User: The target is a bacterial DUF86 domain-containing protein, and the binder is an antibody Fv. Where do they meet?

Target: MTRAVPLLLGELLEATDLIAQYTAELNFDDFAANIEKQDAVVRRLAVIGEAVKGLPEPFRAQYPEVPWRSIAGARDILVHEYFRVDLELAWEMVQTELPELARQVRRIMTAEGLASGGAL

Starting design: VH: EVQLQESGPSLVKPSQTLSLTCSVTGDSLNSRDASWIRKFPGNKLEYMGYINLFGIPIYHPSLKSRISITRDTSKNQYYLQLNSVTTEDTATYYCARNQTAYWGQGTSVTVSS VL: DIVLTQSPATLSVTPGDSVSLSCRASQSVSFYLHWYQQKSHESPRLLIKYAKSLASGIPSRFSGSGSGTDFTLSINSVETEDFGMYFCQQSYEDPDTFGGGTKLEIK

Here is the predicted structure of the unmutated complex.
Amino acid sequence: MTRAVPLLLGELLEATDLIAQYTAELNFDDFAANIEKQDAVVRRLAVIGEAVKGLPEPFRAQYPEVPWRSIAGARDILVHEYFRVDLELAWEMVQTELPELARQVRRIMTAEGLASGGAL
Amino acid sequence: EVQLQESGPSLVKPSQTLSLTCSVTGDSLNSRDASWIRKFPGNKLEYMGYINLFGIPIYHPSLKSRISITRDTSKNQYYLQLNSVTTEDTATYYCARNQTAYWGQGTSVTVSS
Amino acid sequence: DIVLTQSPATLSVTPGDSVSLSCRASQSVSFYLHWYQQKSHESPRLLIKYAKSLASGIPSRFSGSGSGTDFTLSINSVETEDFGMYFCQQSYEDPDTFGGGTKLEIK
């Protein structure tokens, strides 16, 4: 019951996979010049934030090594700041934190006996 | 442009703590993460762990009991401590930024036998 | 841990030849496979990320292909500066792991 932990974890993986694909051939200057890619990344960050917020607090507490609160809050910083500053934070998230989030979610799915992206 | 430089002792005795510093200079991508990777004799690479942009370290499970990764973002420096070293810890140690997109030059560390 | 097996261990070629280097994963890593070059006395340099995407500043003679368990790095018309070691890395599952490398050397 509750809900929807496997679905939320799946949404996290899908969003991180999409962001990796959207930006795979870009450097920062390419990203900064491409509003379509920026919008796509920001939209997927919002999906990630909502999925994290949907995870039960006891579940998140089992995995304190994941920065759940920081990941969920990153979208809010991006929405409320001048775009140039937000672009650099968004790029850091794309290049470092989101790939790590994906690895942690896959590890969690294995530990919980749930299907991962490759083992669905 | 962005440059990473590892520094620390080149020789450490068994059972001591290996302490290394990664200094970042030049234009950067404003990345605050740093990874530590080591290359053993024989060209085997091992990802040791990293500190994320929020300051949270994530370690390779086999090293978790004796590794510490920390940072001082005001100095743009990142630190590796590896406790209780043995000769099997002899390696070239690299720091890297933006995950493993930008690597330092590496520093050779021998644990004396 | 996911084991990455690179083959061949050594590849001897003449400048101008085109080559392919193989990386096989012990289980699927989807597209989370990256390629690095390390020349003698230098640090590794990222060539290809996410199986196929050329990293910034890398010549177009390098390309990557594959997904899942089987990956290939191709070098079209090898140049003298291309000799050295090539490593694959997976970032699909912790811990990140590297292949044992392929040495590209002059014939």
């Amino acid at each position: 019951m509750t809900r929807a932990v496997p679905l939320l974890l799946g949404e996290l993986l899908e969003a991180t996979d999409l962001i990796a694909q959207y930006t795979a051939e870009l450097n920062f200057d390419d990203f900064a010049a491409n509003i379509e890619k920026q919008d796509a990344v920001v939209r997927r960050l919002a999906v990630i934030g909502e999925a994290v917020k949907g995870l039960p607090e006891p579940f998140r507490a089992q995995y304190p090594e994941v920065p759940w609160r920081s990941i969920a809050g990153a979208r809010d910083i991006l929405v409320h700041e001048y775009f140039r500053v937000d672009l650099e934070l968004a790029w850091e998230m794309v290049q470092t934190e989101l790939p790590e989030l994906a690895r942690q979610v896959r590890r969690i799915m294995t530990a919980e006996g749930l299907a991962s992206g490759g083992a669905l | 442009e962005v440059q990473l430089q590892e520094s620390g002792p080149s020789l450490v005795k068994p059972s001591q703590t290996l302490s290394l510093t990664c200094s970042v200079t030049g234009d950067s991508l404003n990345s605050r993460d740093a990874s530590w990777i080591r290359k053993f004799p024989g060209n085997k690479l091992e990802y040791m762990g990293y500190i994320n942009l929020f300051g949270i370290p994530i370690y390779h499970p086999s090293l978790k009991s004796r590794i510490s990764i920390t940072r001082d973002t005001s100095k743009n420096q990142y630190y590796l401590q590896l406790n209780s070293v043995t000769t099997e810890d002899t390696a070239t140690y690299y720091c890297a930024r933006n995950q493993t997109a930008y690597w330092g030059q590496g520093t050779s560390v021998t644990v004396s036998s | 841990d996911i084991v990455l097996t690179q083959s061949p261990a050594t590849l001897s070629v003449t400048p101008g030849d085109s080559v392919s280097l193989s990386c096989r994963a012990s289980q699927s890593v989807s597209f989370y496979l990256h390629w690095y070059q390390q020349k003698s006395h230098e640090s590794p340099r990222l060539l290809i990320k996410y199986a196929k995407s050329l990293a910034s500043g890398i010549p177009s003679r390098f390309s990557g292909s594959g997904s899942g368990t089987d990956f290939t790095l191709s070098i079209n018309s090898v140049e003298t500066e291309d000799f050295g070691m090539y490593f694959c890395q997976q970032s699909y599952e912790d811990p990140d792991t590297f292949g044992g490398g392929t040495k590209l050397e002059i014939k």

Model: On a mostly helical surface, including D17 to A24 and E92 to R106. All structures and effects here are computed, not measured. Numbering is sequential along each chain; binder residues are marked VH or VL, and unmarked ones are the target's.

User: Are VH R32K, VH Q99S and VL S53A likely to make the binder stickier? The arginine's backbone hydrogen-bonds to E92, the glutamine bonds to T96's backbone, and the serine lies against A24 and E25.

Model: Yes, likely stickier, and this becomes the working design. VH K32 and VL A53 keep the old contacts, while VH S99 bonds to Q95's backbone instead. The shorter side chain may fit better, but no mutation is isolated.

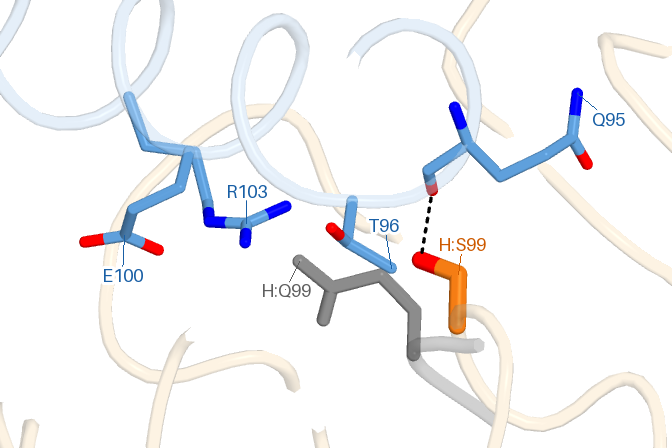
VH Q99S near Q95, T96, E100 and R103, with the old side chain gray, the new one orange and target residues blue. In every panel, a dashed line is a polar contact in that particular model; the text counts only contacts that most of the models share.

User: Is binding preserved, improved or reduced by VH L29W, VL K49G and VL S91A? The leucine touches F28, the framework lysine meets A24 and bonds to Q95, and the serine's backbone bonds to R103.

Model: Greatly reduced, by prediction, with no reliable pose. Tryptophan may crowd F28, and glycine has no side chain to reach Q95.

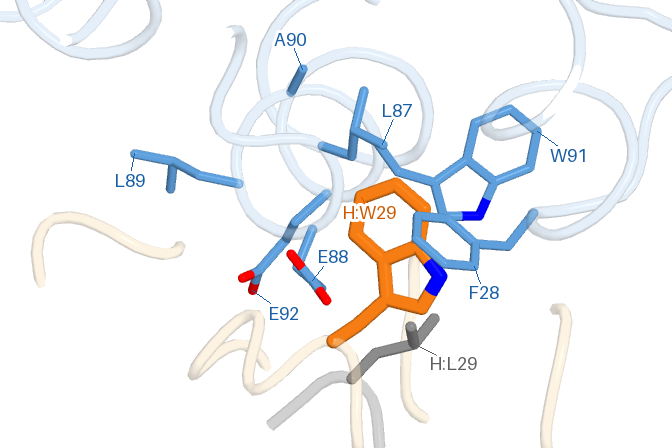
VH L29W overlaid on the earlier pose, near F28 and E88.

User: Do VH S31R, VL Y32L and VL K49I give the target a stronger partner? The serine touches E92, the tyrosine bonds to D17 and rests on R106, and the lysine bonds to Q95.

Model: No, a far weaker one is predicted, and its placement is uncertain. Leucine and isoleucine side chains cannot hydrogen-bond, which may cost the links to D17 and Q95.

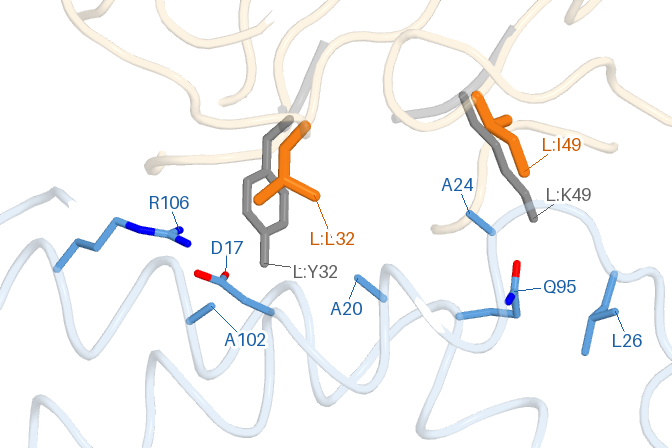
VL Y32L and VL K49I overlaid on the earlier pose, near D17, Q95 and R106.

User: Would VL Y32L, VL Y50R and VL S56A make it stickier? These positions contact D17 and R106, A20 and A24, and N27, respectively.

Model: No, likely far less sticky, with no dependable pose. Besides removing hydrogen-bonding groups, this puts a charge against small nonpolar alanines, which probably suit a ring better.

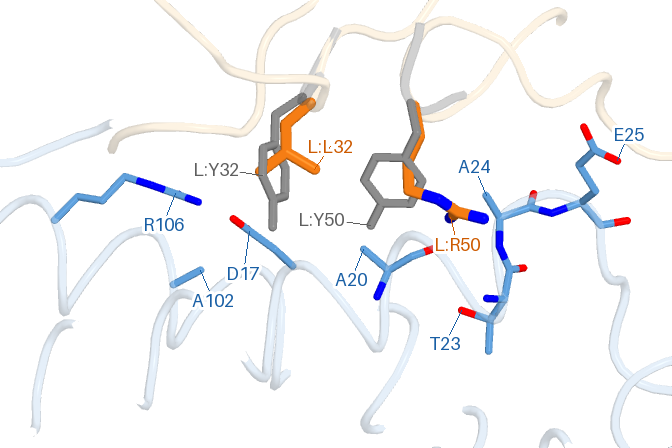
VL Y50R and VL Y32L overlaid on the earlier pose, near D17, A20 and A24.

User: How does binding fare with VH I56H, VL F31K and VL S91D? The isoleucine grazes E65 and P67, the phenylalanine covers D17, A20 and Q21, and the serine's backbone bonds to R103.

Model: It is predicted to fall sharply, leaving no clear pose. Lysine could pair with D17, but may be a poor substitute for a flat ring against the helix.

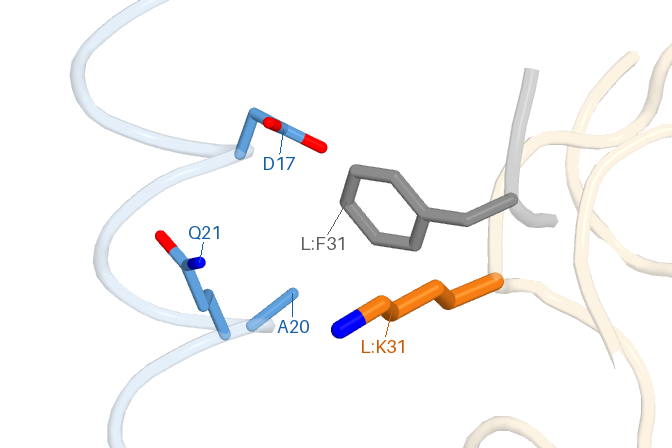
VL F31K beside D17, A20 and Q21.

User: Do VH N52Y, VH N98G and VL Y92D make a stronger partner? The asparagines touch E97 and Q95, respectively, and the tyrosine rests on R106, bonding to it through its backbone.

Model: No, a much weaker one is expected, without a trustworthy pose. Tyrosine may be too bulky beside E97, though the other mutations could equally be responsible.

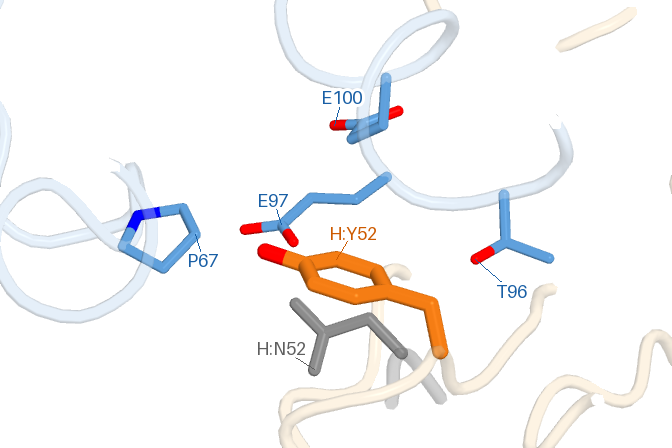
VH N52Y near P67, E97 and E100.

User: Are VL F31Y and VL Y92F likely to add stickiness? The first ring covers D17, A20 and Q21, and the second lies on R106.

Model: No, the mutant is likely far less sticky, with no settled pose. Only a hydroxyl is added to one ring and removed from the other, and the old contacts do not explain so large a loss.

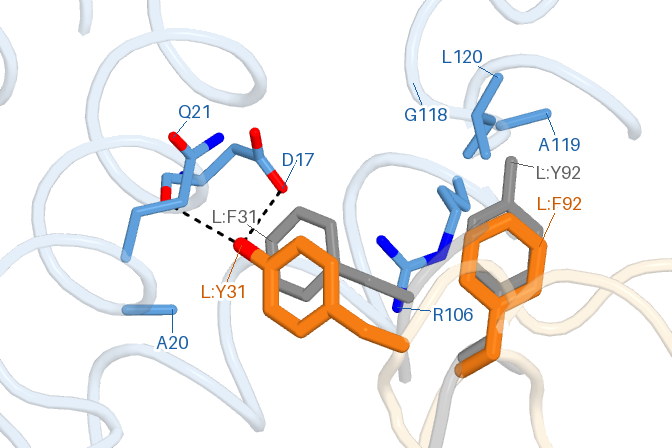
VL F31Y and VL Y92F near D17, A20, Q21 and R106.

User: Do VH Y50E, VH N98S and VL D94E preserve, improve or reduce binding? The tyrosine touches E100 and the asparagine Q95, while the aspartate, close to E100, pairs with R103 and bonds to Q104.

Model: Binding is predicted to be preserved, so the working design stays. VH E50 gains a salt bridge to R103 as VL E94 loses one, both sit near the like-charged E100, and VH S98 only brushes Q95 and T96. Gains and losses may cancel.

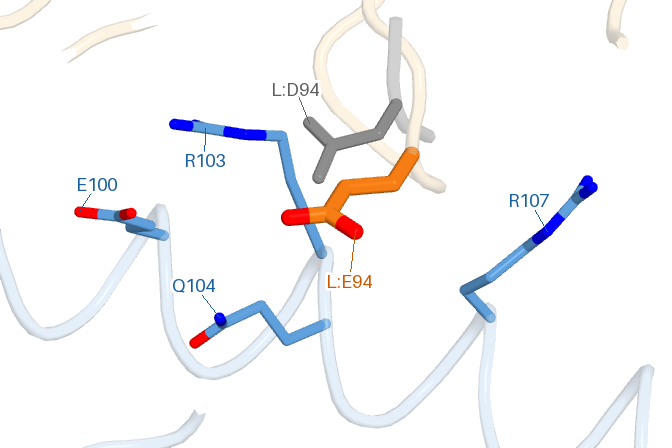
VL D94E among E100, R103, Q104 and R107.

User: Does the target get a stronger partner from VH I58V, VL F31Y and VL Y32S? The isoleucine touches E100, and both rings meet D17, the tyrosine through a hydrogen bond.

Model: No, a far weaker one is modelled, with no credible pose. Serine is probably too short to reach D17, and VL F31Y also appeared in the previous ring mutant.

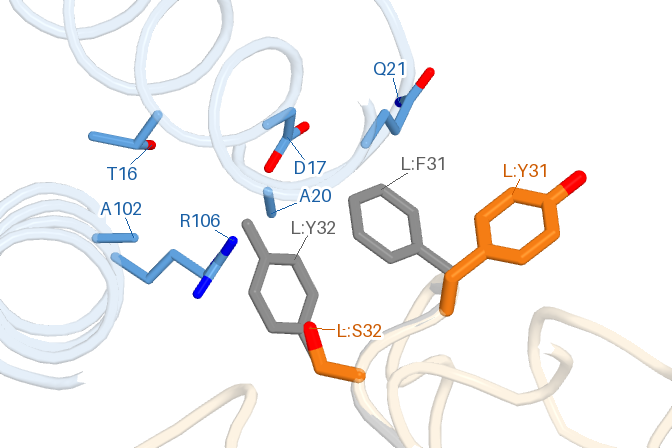
VL Y32S and VL F31Y overlaid on the earlier pose, near D17, A20 and Q21.

User: Would VH S31G and VL D94Y make it stickier? The serine touches E92, and the aspartate engages R103 and Q104.

Model: No, likely about unchanged. VH G31 just grazes E92, and VL Y94 rests on R103. Removing a charge near E100 may offset the lost salt bridge.

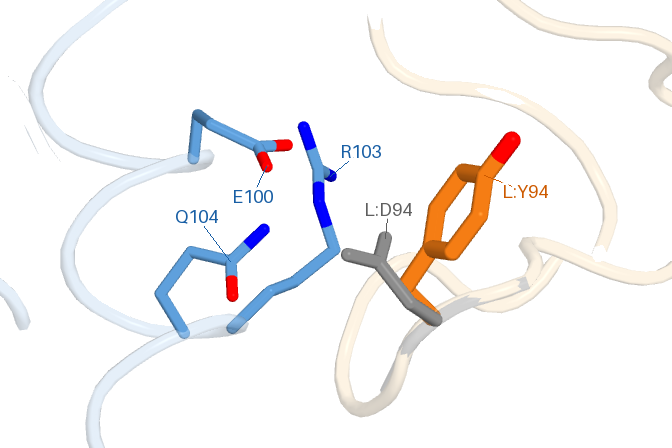
VL D94Y beside E100, R103 and Q104.

User: What happens to binding with VH N52S and VH I58T? These CDR-H2 residues lie against E97 and E100, respectively.

Model: It is predicted to improve, making this the working design. VH S52 hydrogen-bonds to E97, and VH T58 to E100 and Q104, while VL D1 gains a salt bridge to R107. Small hydroxyl side chains plausibly suit this acidic patch, though neither is tested alone.

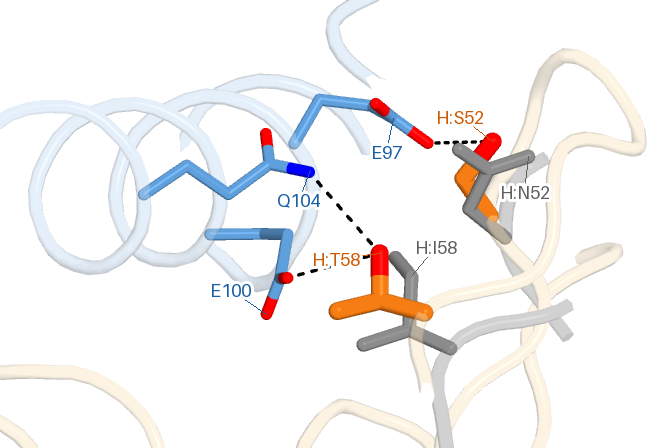
VH I58T and VH N52S facing E97, E100 and Q104.

User: Do VH Y50N, VL K49H and VL E93S yield a stronger partner? The tyrosine touches T96 and E100, the lysine bonds to Q95, and the glutamate lies along R106 and R107 and bonds to T110.

Model: No, a much weaker one is predicted. VH N50 has no stable contact, VL H49 switches to A24's backbone, and VL S93 merely brushes R103. The shorter side chains probably cannot reach their former partners.

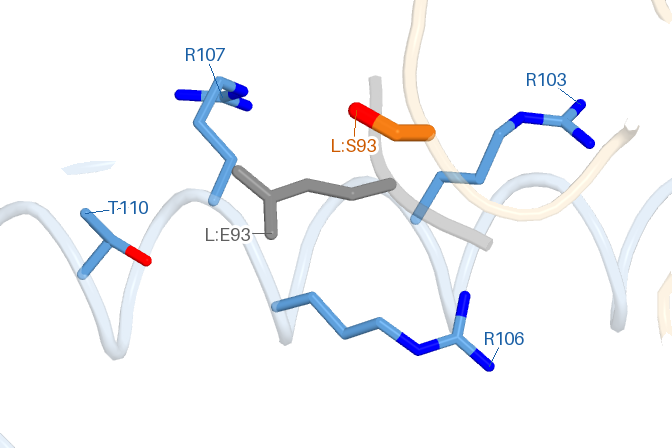
VL E93S near R103, R106, R107 and T110.

User: Are VH A34W and VL A55Q likely to make it stickier? Neither alanine consistently touches the target.

Model: No, likely far less sticky. The new residues make no lasting contact either, but the pose shifts, and VH K32 and VH D33 lose their backbone bonds to E92. The added bulk may disturb the loops from behind.

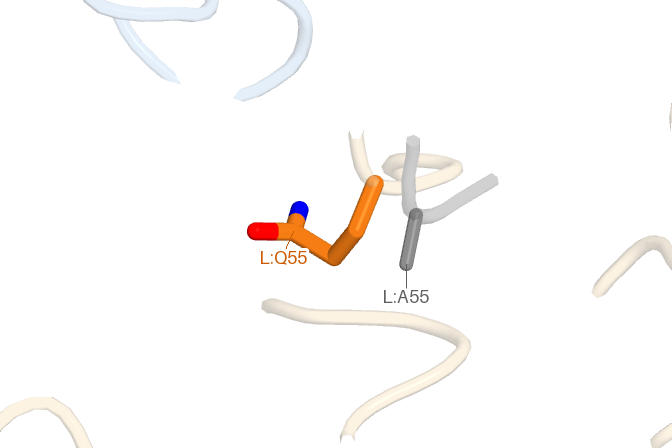
VL A55Q, with no target residue close enough to draw.

User: Is binding preserved, improved or reduced with VH S52H, VH I56H and VL Y32R? The serine bonds to E97, the isoleucine touches E65 and P67, and the tyrosine bonds to D17.

Model: Reduced, by prediction. VH H52 keeps the E97 bond, while VH H56 makes only glancing contact. VL R32 pairs with D17 and bonds to T16's backbone, but repulsion from nearby R106 may undercut that.

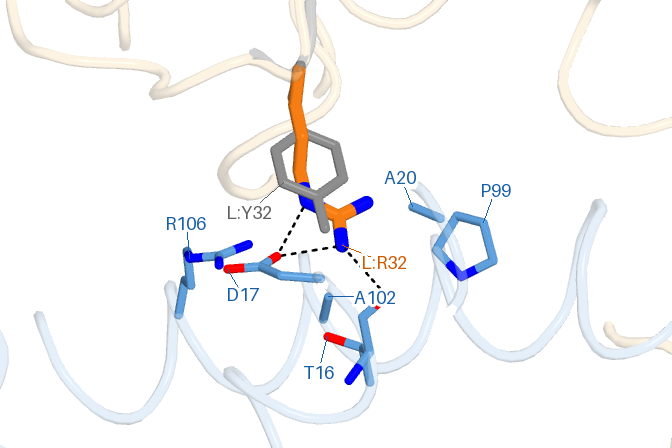
VL Y32R near T16, D17 and R106.

User: Would VH S31N, VL E93W and VL D94F make a stronger partner? The serine touches E92, the glutamate meets R106, R107 and T110, and the aspartate pairs with R103.

Model: No, a roughly equivalent one is expected. VH N31 lets go of E92, VL W93 lies on R106, and VL F94 skims E100, R103 and Q104. Tryptophan against arginine may compensate for lost polar contacts.

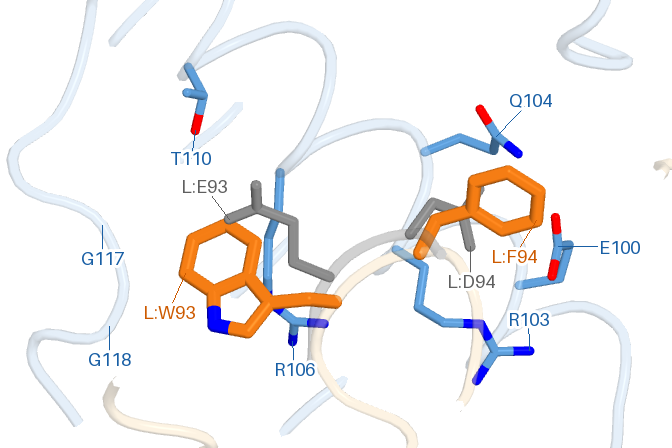
VL D94F and VL E93W near E100, R103, R106 and T110.

User: Do VH S52N, VL D94Y and VL P95W add stickiness? The serine bonds to E97, the aspartate pairs with R103, and the proline grazes R107.

Model: No, it is likely about unchanged. VH N52 also bonds to E97, VL Y94 spreads over E100, R103, Q104 and R107, and VL W95 only grazes R107. Again, the aspartate's salt bridge appears replaceable.

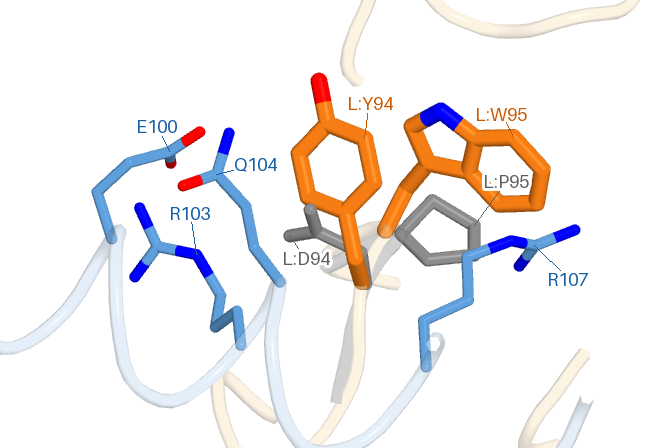
VL D94Y and VL P95W near E100, R103, Q104 and R107.

User: How does binding respond to VH L29P, VH F54T and VL F31R? The leucine touches F28 and E88, the VH ring contacts P67, S70, M93 and E97, and the VL ring covers D17, A20 and Q21.

Model: It is predicted to drop steeply, with no reliable pose. Both rings' broad packing surfaces are gone, and proline may distort CDR-H1.

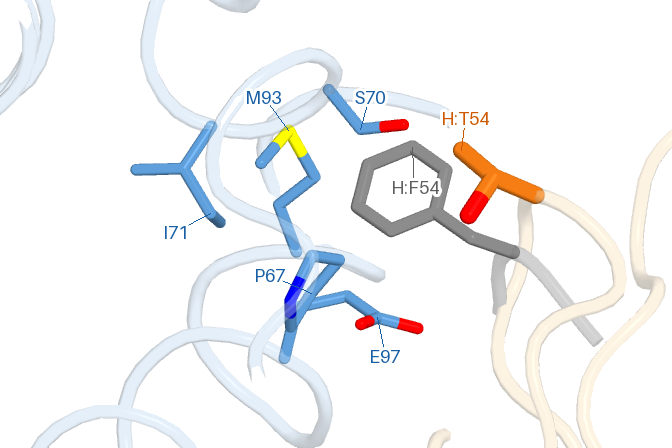
VH F54T near P67, S70, M93 and E97.

User: Which design is best overall?

Model: The one carrying VH R32K, VH N52S, VH I58T, VH Q99S and VL S53A. It is predicted to bind far better than the start, with a confidently modelled interface.

Final design: VH: EVQLQESGPSLVKPSQTLSLTCSVTGDSLNSKDASWIRKFPGNKLEYMGYISLFGIPTYHPSLKSRISITRDTSKNQYYLQLNSVTTEDTATYYCARNSTAYWGQGTSVTVSS VL: DIVLTQSPATLSVTPGDSVSLSCRASQSVSFYLHWYQQKSHESPRLLIKYAKALASGIPSRFSGSGSGTDFTLSINSVETEDFGMYFCQQSYEDPDTFGGGTKLEIK

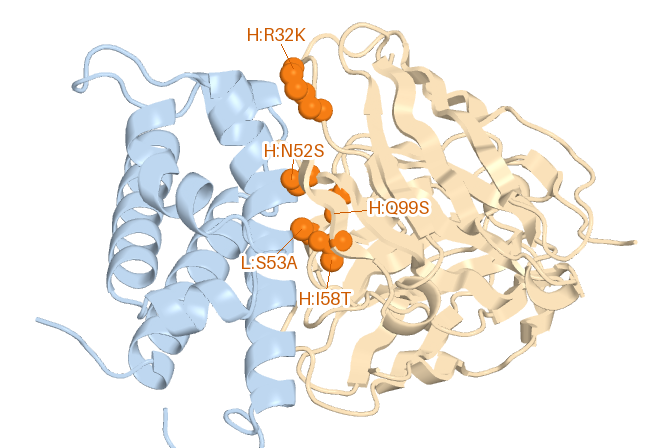
The final complex, with the target pale blue, the binder pale orange and mutated side chains as orange spheres.

User: What does this target want from a binder?

Model: The predictions favor small polar side chains facing E97, E100 and Q104: serine or asparagine at VH 52 and threonine at VH 58. They favor keeping VH L29 against F28, VH F54 against P67 and M93, VL F31 and VL Y50 over A20, and VL Y92 on R106. VL Y32 and VL K49 supply hydrogen bonds to D17 and Q95. VH 31 tolerates small residues, and VL 94 accepts acids or aromatics.

They disfavor replacing VL F31, VL Y32 or VL K49, putting rings at VH 52, and adding bulk at VH 34 and VL 55 together. Since every mutant combines changes, these preferences for individual positions remain inferences.